# Substitutions in an antibody Fv modelled against methionine–tRNA ligase

The target is methionine–tRNA ligase from the Microgenomates group, possibly a single domain of the enzyme.

Target sequence: MKKDPITFDQFTALDIRVGYIVDCQRVEGSEKLLLSTVDLGADYGTVTILSGIGPWFGPADLKGKKTAFLANLAPRPMMGHISQGMMLLVDAEDDTGKPLIMDLPSDSIPGQILR

Starting Fv, numbered sequentially along each chain: VH: QVQLQESGAELVRPGASVKLSCKASGYTFTSLGMNWVKQRPGQGLEWIGNIFPVINYANYNQKFKDKATLTVDKSSNTAYIQLSSPTSEDSAVYYCTRLHDKIVYWGQGTTLTVSA VL: DIQLTQSPALMSASPGEKVTMTCSASSSLESVYWYQQKPRSSPKPWIYLTSNLASGVPARFSGSGSGTSYSLTISSMEAEDAATYYCQQAEDEVETFGGGTKLELK

Predicted starting complex, target first:
């Protein structure tokens, strides 16, 4: 289903940037949540981000990856932790529900803006 | 060991602002929050809100948004709840709690009495 | 907000009886926590993550459930089990407690 159009100003309000996953751990007591420590460049620094991909991925699958993040999402508490952004994922099209993690060019740098 | 030590019992007059404290020890924190819970005599448990020291972000139950202010002093690892314009409805035991490693830890509770 | 409804609000049981109380959620949860509270005492962690007994909790207690329906069961009531039991969800942005089930010795 196609979403309604947005304005250019609505799109430019999103801070989508390259993030590097410095560390990752499972959230104790949750089978769904992974807690990533993410370098979002000099202005955001290192933040914590919760992602509901634990059923399909472990910490070793995420640590060291560069992928895209929405950096300016309002903070959200989950399972006693605070999430300071959102990992952008390719949504599943099959019965497994498994999302895909985007690969970025090897020369991308944490904090670079996606536009 | 995670330990939560709350301030002692308070007796206040109606309208006199009051601030209760909860000192945490026994862990290093990056993204964990501190919760506050109210229990009136003979009543159930009400979640007031939580605060996340790493970014000084407080989140409230709508019922308490205009009554409670949550703050934190990271250097002393102490969380605070301030109650504005207390009434007899605010007389209760106030608990601090924290989810850590699958377990919810509880302070011993602070009894607040707002005199008539 | 995810509301938790505990049933029954009040119940009684004789020693040896099986006791079951429920906690219903307005939206699907991954898990719930249970607490035991006796008069003049703070709540004690009793069952964490739906089915795991906290340290020192007798084996006659069990917890189960998924989605929107959870329960606490005592296989054989003992006098010391008379207390109020609360369920809690701690996964949503706004955390909530159930209204409690007061269990009395008959």
């Amino acid at each position: 289903m196609k979403k309604d159009p947005i304005t250019f100003d609505q799109f430019t309000a999103l801070d989508i940037r390259v993030g590097y996953i410095v560390d990752c751990q499972r959230v104790e007591g949750s089978e769904k949540l992974l807690l990533s420590t993410v370098d979002l460049g000099a202005d955001y620094g290192t933040v914590t981000i919760l992602s509901g991909i634990g059923p399909w991925f472990g910490p070793a699958d995420l640590k060291g990856k560069k992928t895209a993040f929405l950096a300016n999402l309002a903070p959200r508490p989950m399972m006693g932790h605070i999430s300071q952004g959102m990992m952008l994922l390719v949504d599943a099209e099959d019965d497994t529900g498994k999302p895909l993690i985007m690969d970025l060019p090897s020369d991308s740098i944490p904090g670079q803006i996606l536009r | 060991q995670v330990q939560l030590q709350e301030s002692g019992a308070e007796l206040v007059r109606p309208g006199a602002s009051v601030k209760l404290s909860c000192k945490a020890s026994g862990y290093t924190f990056t993204s964990l929050g501190m919760n506050w819970v109210k229990q009136r005599p003979g009543q159930g448990l009400e979640w007031i809100g939580n605060i996340f020291p790493v970014i000084n972000y407080a989140n409230y139950n709508q019922k308490f948004k205009d009554k409670a202010t949550l703050t934190v002093d990271k250097s002393s690892n102490t969380a605070y709840i301030q109650l504005s314009s207390p009434t007899s409805e605010d007389s209760a035991v106030y608990y601090c709690t924290r989810l850590h490693d699958k377990i919810v830890y509880w302070g011993q509770g602070t009894t607040l009495t707002v005199s008539a | 907000d995810i509301q938790l409804t505990q049933s029954p609000a009040l119940m009684s049981a004789s020693p040896g009886e099986k006791v079951t109380m429920t906690c219903s959620a307005s939206s699907s949860l991954e898990s719930v926590y249970w607490y035991q509270q006796k008069p003049r005492s703070s709540p004690k962690p009793w069952i964490y993550l739906t089915s795991n007994l906290a340290s020192g909790v007798p084996a006659r207690f069990s917890g189960s459930g998924s989605g929107t329906s959870y329960s606490l069961t005592i296989s054989s009531m003992e006098a010391e089990d008379a207390a109020t039991y609360y369920c809690q969800q701690a996964e949503d942005e706004v955390e909530t407690f159930g209204g409690g089930t007061k269990l009395e010795l008959k």

All structures and binding outcomes described here come from computation, not from experiment.

## VH Tyr57Lys

VH Tyr57Lys is expected to reduce affinity relative to the starting design. In CDR-H2, the tyrosine lies against target Pro75, Pro77 and Ile82, whereas the lysine design cannot be placed reliably on the target. A flexible, charged side chain is probably a poor replacement for a ring on this nonpolar patch. The starting design remains the running best.

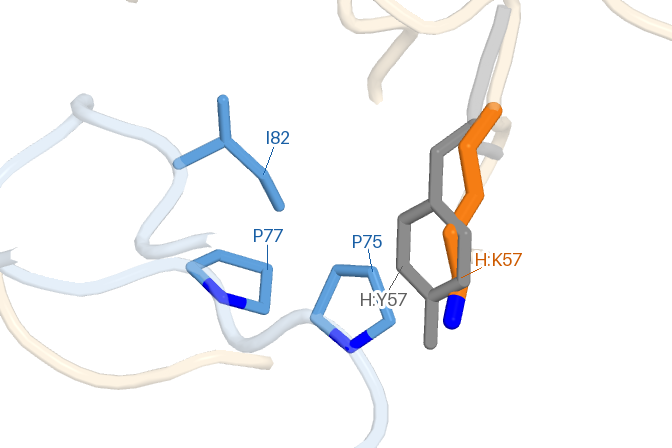
VH Tyr57Lys beside target Pro75, Pro77 and Ile82, with the old side chain in gray, the new one in orange and target residues in blue. These views use one predicted model apiece and draw its polar contacts as dashes; the text counts only contacts that most of the models share.

## VH Phe52Leu, VH Tyr57Arg and VL Asp92Ser

With VH Phe52Leu, VH Tyr57Arg and VL Asp92Ser together, computed binding goes down sharply. VH Phe52, also in CDR-H2, ordinarily covers target Pro77, Gly80, His81 and Ile82, while VL Asp92 in CDR-L3 only grazes Pro77. The new design has no dependable binding geometry. Removing both aromatic rings is a plausible cause, although the individual effects cannot be separated. All three substitutions are dropped.

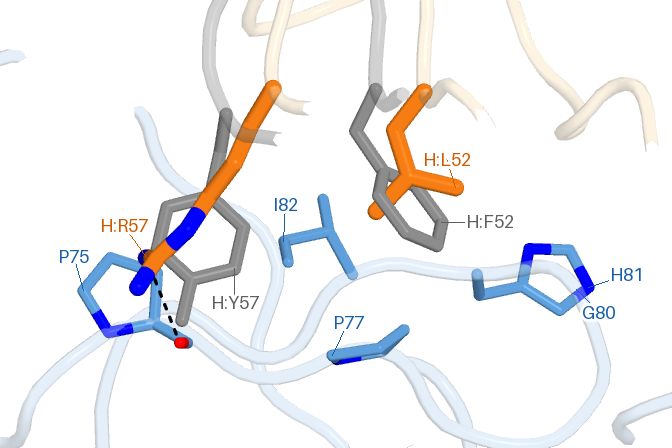
VH Phe52Leu and Tyr57Arg near target Pro75, Pro77, Gly80, His81 and Ile82.

## VH Tyr57Trp and VL Ala90Asn

Pairing VH Tyr57Trp with VL Ala90Asn is expected to enhance affinity. The tryptophan keeps the tyrosine's contacts with target Pro75, Pro77 and Ile82 and offers them a broader ring face. In CDR-L3, VL Ala90 scarcely reaches target Met79 and Gly80, but Asn90 rests against Met79 and takes over a backbone-to-backbone hydrogen bond with it from VL Glu91.

VH Leu32 also gains contact with target Gly80, and VL Glu93 with target Arg76. Either substitution could account for the improvement, and both enter the running best.

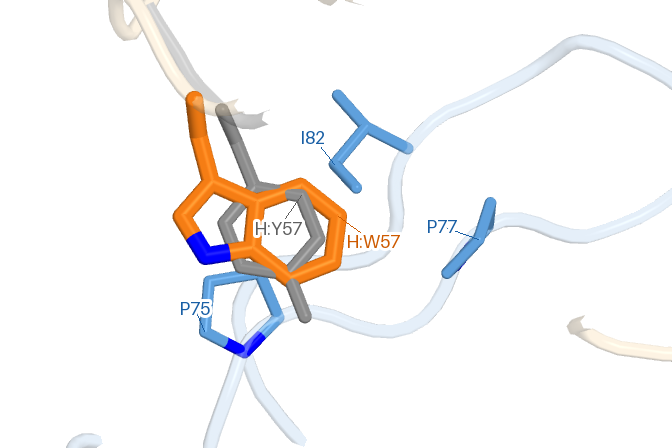
VH Tyr57Trp with target Pro75, Pro77 and Ile82.

## VH Gly33Met, VH Leu99Met and VL Glu91Asp

The combination of VH Gly33Met, VH Leu99Met and VL Glu91Asp lowers computed binding substantially. VH Gly33 in CDR-H1 forms a main-chain hydrogen bond with target Gly80, which Met33 replaces with packing alone. In CDR-H3, VH Met99 also presses on Gly80, which the leucine only brushed. Shortening VL Glu91 to aspartate gives up most of its contact with target Met79.

Nearby, VH Ser31 loses its hydrogen bond to target His81, and VH Leu32 leaves Gly80 and His81. Crowding around Gly80 may contribute, and new contacts elsewhere, including a salt bridge from VH Lys102 to target Glu28, do not compensate. The running best is unchanged.

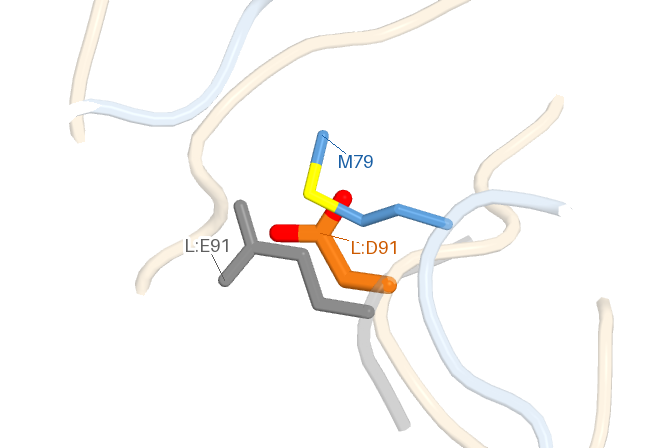
VL Glu91Asp next to target Met79.

## VH Leu32Phe

Computed binding goes down with VH Leu32Phe. The CDR-H1 leucine sits against target Gly80 and His81, but the phenylalanine makes no lasting contact. The flanking hydrogen bonds, VH Ser31 to His81 and VH Gly33 to Gly80, also disappear, which suggests that the bulky ring disturbs the loop. VH Leu99 gains packing on Gly80 and VH Lys102 a salt bridge to target Glu28, without offsetting the loss. Leucine is retained.

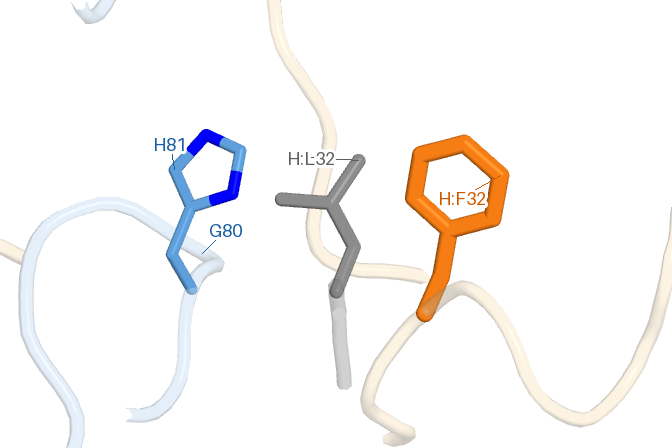
VH Leu32Phe in the vicinity of target Gly80 and His81.

## VH Trp57Leu

VH Trp57Leu is expected to reduce affinity greatly. Where the tryptophan spans target Pro75, Pro77 and Ile82, the leucine makes only glancing contact with Pro75 and Ile82. Neighbouring VH Asn59 loses its hold on Pro77 too, although VL Glu30 gains contact with target Met79. Hydrophobicity alone appears insufficient here, since proline rings stack well against a wide aromatic face. The running best keeps Trp57.

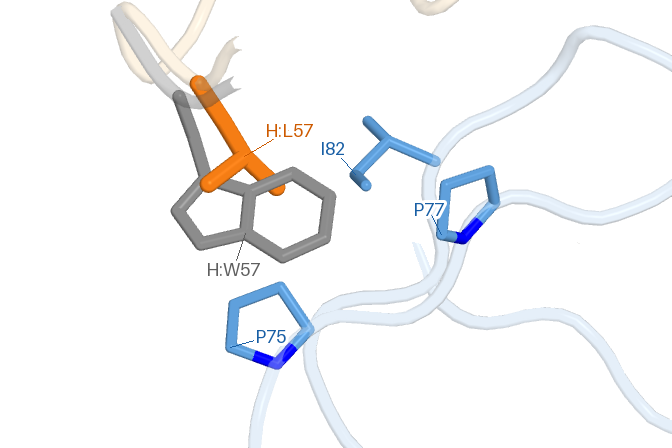
VH Trp57Leu opposite target Pro75, Pro77 and Ile82.

## VH Phe52Ser and VH Asp101Lys

When VH Phe52Ser is combined with VH Asp101Lys, computed binding goes down. Of the phenylalanine's packing on target Pro77, His81 and Ile82, serine preserves only a faint touch on Ile82. In CDR-H3, the lysine removes a like-charge approach between VH Asp101 and target Glu28 but forms no stable contact of its own.

CDR-H2 seems to settle differently without the ring. VH Trp57 leaves Pro77 and Ile82, both it and VH Asn59 hydrogen-bond to the backbone of target Pro75, and VH Asn50 meets Pro77. The bond from VH Gly33 to target Gly80 is also lost. The missing ring is the likelier cause, though it is not isolated, and neither substitution is kept.

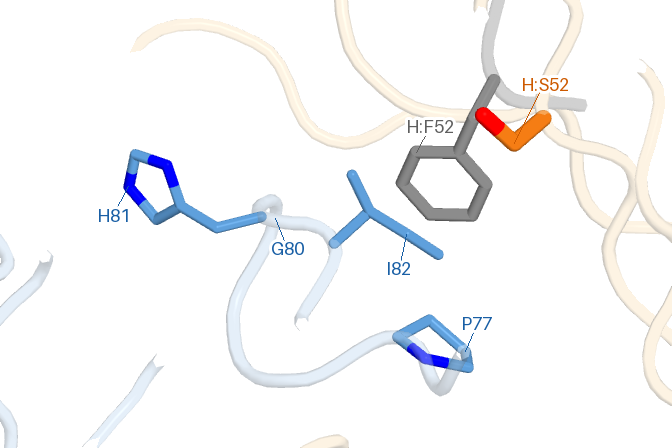
VH Phe52Ser with target Pro77, Gly80, His81 and Ile82.

## VH Asn59Gln, VL Glu30Asp and VL Leu49Arg

A design carrying VH Asn59Gln, VL Glu30Asp and VL Leu49Arg shows a large fall in computed binding. In the running best, VH Asn59 contacts target Pro77, and VL Leu49 in CDR-L2 contacts target Gly29. VL Glu30 in CDR-L1 lies along target Ser30 and Lys32, hydrogen-bonding to Ser30 and to the backbone of Glu31 and Lys32.

The shorter aspartate might not reach these partners, but the new complex is too uncertain to show which substitution matters. None is carried forward.

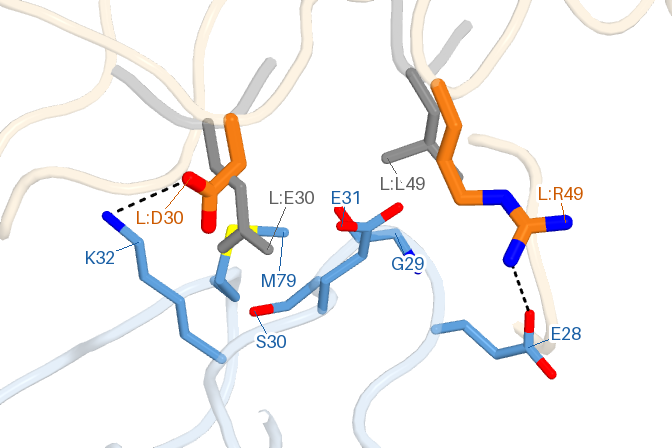
VL Glu30Asp and Leu49Arg near target Glu28 to Lys32 and Met79.

## VH Asp101Gln

VH Asp101Gln leaves computed binding essentially unchanged. The neutral glutamine removes the like-charge pairing with target Glu28 and makes only marginal contact with it. The repulsion therefore seems to cost little, perhaps because solvent screens it. Asp101 stays in the running best.

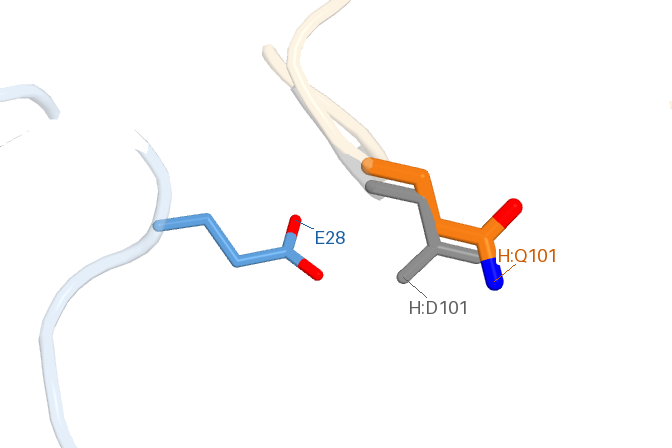
VH Asp101Gln alongside target Glu28.

## VL Leu49Gly and VL Glu93Ser

Together, VL Leu49Gly and VL Glu93Ser have little effect on expected affinity. Glycine gives up the leucine's contact with target Gly29. In CDR-L3, serine still touches target Pro77 but loses the glutamate's packing and salt bridge with Arg76, while VL Glu30 gains contact with target Met79. The lost interactions appear dispensable, unless opposing effects cancel. The pair is not adopted.

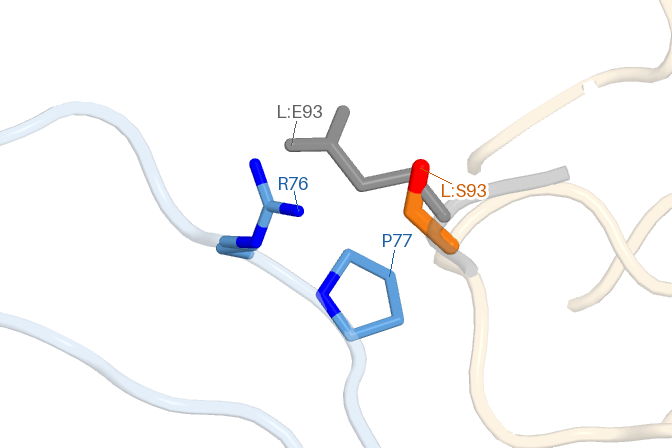
VL Glu93Ser beside target Arg76 and Pro77.

## VL Leu49Lys

VL Leu49Lys is expected to reduce affinity. Lysine lies against target Gly29 just as leucine does, and VL Glu30 adds contact with target Met79, so the contacts do not explain the decline. Positive charge may be unwelcome here despite the nearby target Glu28, which would also fit the earlier arginine and glycine designs. Leu49 is retained.

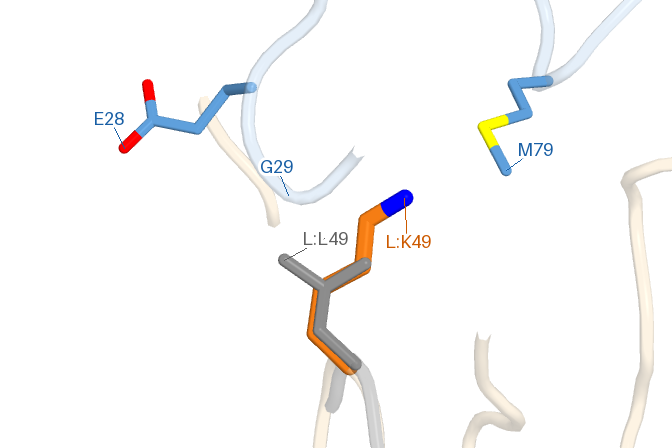
VL Leu49Lys with target Glu28, Gly29 and Met79.

## VH Phe52Ile, VH Asn59Lys and VL Leu49Asn

Computed binding drops steeply on combining VH Phe52Ile, VH Asn59Lys and VL Leu49Asn. The original residues contact target Pro77, His81 and Ile82 (VH Phe52), Pro77 (VH Asn59) and Gly29 (VL Leu49). No trustworthy arrangement emerges for their replacements. The result fits a need for a ring at VH position 52, but the other substitutions may share responsibility. The running best stands.

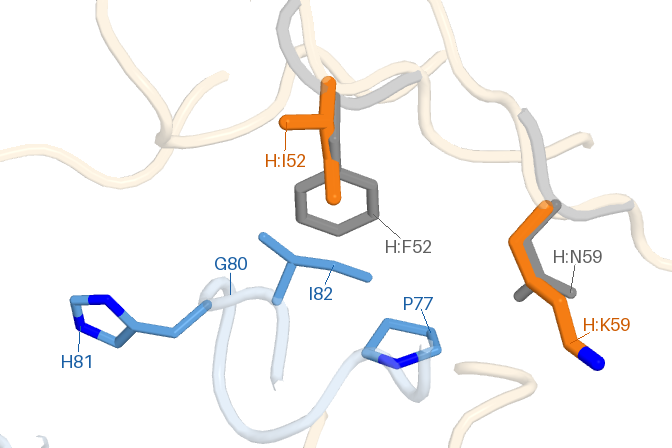
VH Phe52Ile and Asn59Lys, superimposed on the earlier design's pose, near target Pro77, Gly80, His81 and Ile82.

## VH Phe52Trp

With VH Phe52Trp, computed binding goes up. Tryptophan preserves the packing on target Pro77, His81 and Ile82 and extends it to Gly80, whose lack of a side chain lets a flat ring approach the backbone. VH Ser31 loses its hydrogen bond to His81, and VH Leu32 its contacts with Gly80 and His81, but the larger ring apparently more than repays these losses. This design becomes the running best.

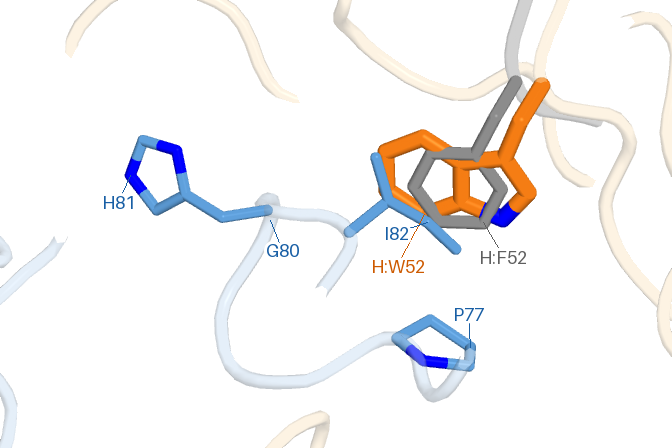
VH Phe52Trp against target Pro77, Gly80, His81 and Ile82.

## VL Asn90His and VL Asp92Glu

VL Asn90His with VL Asp92Glu is expected to reduce affinity. Histidine maintains the main-chain hydrogen bond to target Met79 but lacks the asparagine's packing against it. Glutamate, like the aspartate before it, hardly reaches target Pro77. The poorer fit at Met79 is the visible difference and may underlie the decline, although the pair is tested only jointly. Both are discarded.

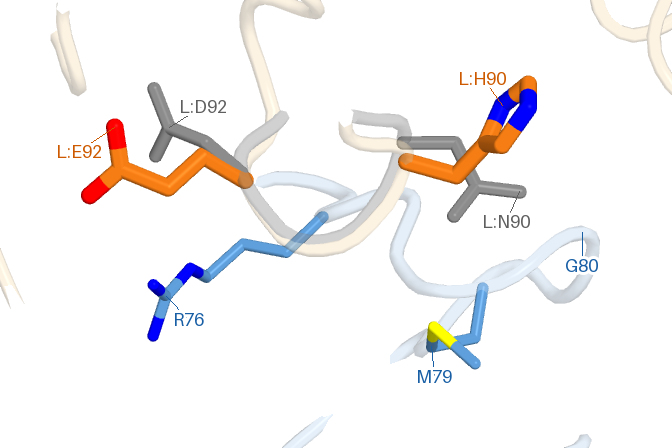
VL Asn90His and Asp92Glu near target Arg76, Met79 and Gly80.

## VL Ser31Val, VL Glu91Phe and VL Val94Gln

Introducing VL Ser31Val, VL Glu91Phe and VL Val94Gln raises computed binding. In CDR-L1, VL Ser31 only skims target Met79, whereas Val31 settles against target Gly29. In CDR-L3, VL Phe91 contacts both Met78 and Met79 of the target, where the glutamate packed only on Met79. VL position 94 makes no persistent contact before or after.

Methionine side chains pair well with aromatic rings, so added nonpolar packing is a reasonable explanation, though no single substitution can be credited. All three join the running best.

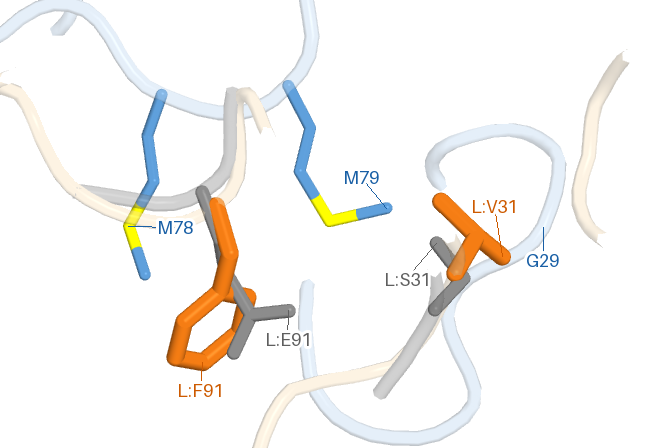
VL Glu91Phe and Ser31Val with target Gly29, Met78 and Met79.

## VH Leu32Gly, VH Asn56Asp and VL Glu93Ala

The set VH Leu32Gly, VH Asn56Asp and VL Glu93Ala is expected to enhance affinity. Neither VH position, 32 in CDR-H1 or 56 in CDR-H2, engages the target consistently before or after the change. VL Ala93 surrenders the glutamate's salt bridge and packing with target Arg76, and only brushes Arg76 and Pro77. The contacts do not account for the gain, which might instead involve loop conformation. The three substitutions are carried forward.

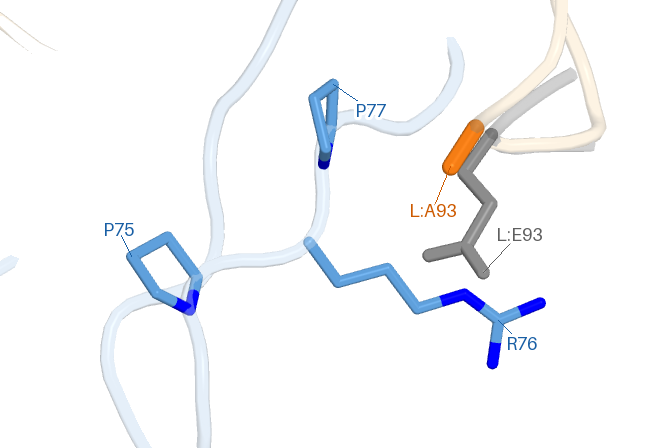
VL Glu93Ala near target Pro75, Arg76 and Pro77.

## The resulting Fv and the target's preferences

This last design is the best overall, with a confidently modelled interface and computed binding far above that of the starting Fv. It carries Leu32Gly, Phe52Trp, Asn56Asp and Tyr57Trp in VH, and Ser31Val, Ala90Asn, Glu91Phe, Glu93Ala and Val94Gln in VL.

Final Fv: VH: QVQLQESGAELVRPGASVKLSCKASGYTFTSGGMNWVKQRPGQGLEWIGNIWPVIDWANYNQKFKDKATLTVDKSSNTAYIQLSSPTSEDSAVYYCTRLHDKIVYWGQGTTLTVSA VL: DIQLTQSPALMSASPGEKVTMTCSASSSLEVVYWYQQKPRSSPKPWIYLTSNLASGVPARFSGSGSGTSYSLTISSMEAEDAATYYCQQNFDAQETFGGGTKLELK

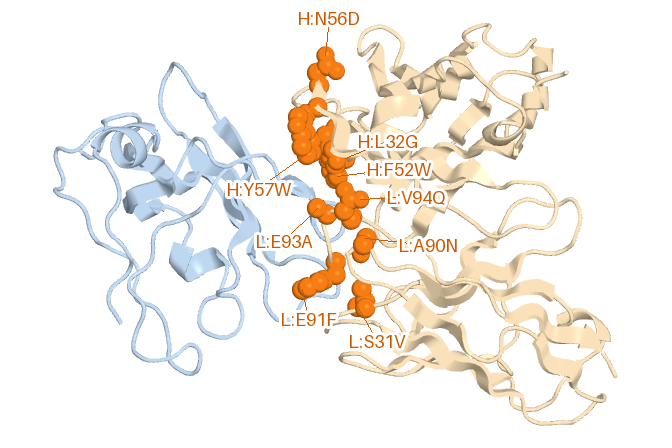
The whole final complex, with the target in pale blue, the binder in pale orange and side chains that differ from the start as orange spheres.

The predictions chiefly favor large aromatic side chains over the target's strands and loops from Pro75 to Ile82. VH Trp52 covers Pro77, Gly80, His81 and Ile82, and VH Trp57 covers Pro75, Pro77 and Ile82, with VH Ile55 and Asn59 adding packing alongside. Every design with a nonaromatic residue at VH position 52 or 57 has lower computed binding.

At target Met78 and Met79, the favored arrangement is an aromatic VL Phe91 beside a compact VL Asn90, which provides both packing and a backbone hydrogen bond. On the target loop from Glu28 to Lys32, VL Glu30 supplies hydrogen bonds, the small nonpolar VL Val31 meets Gly29, and VH Lys102 lies against Glu28. Support for these residues is less direct, since none is changed on its own.

Charge pairing appears less important: the salt bridge to target Arg76 can be given up, and neutralizing VH Asp101 brings no predicted benefit. The predictions argue against losing either CDR-H2 ring, placing lysine at VL position 49, or adding bulk at VH position 32 and possibly 33, near target Gly80.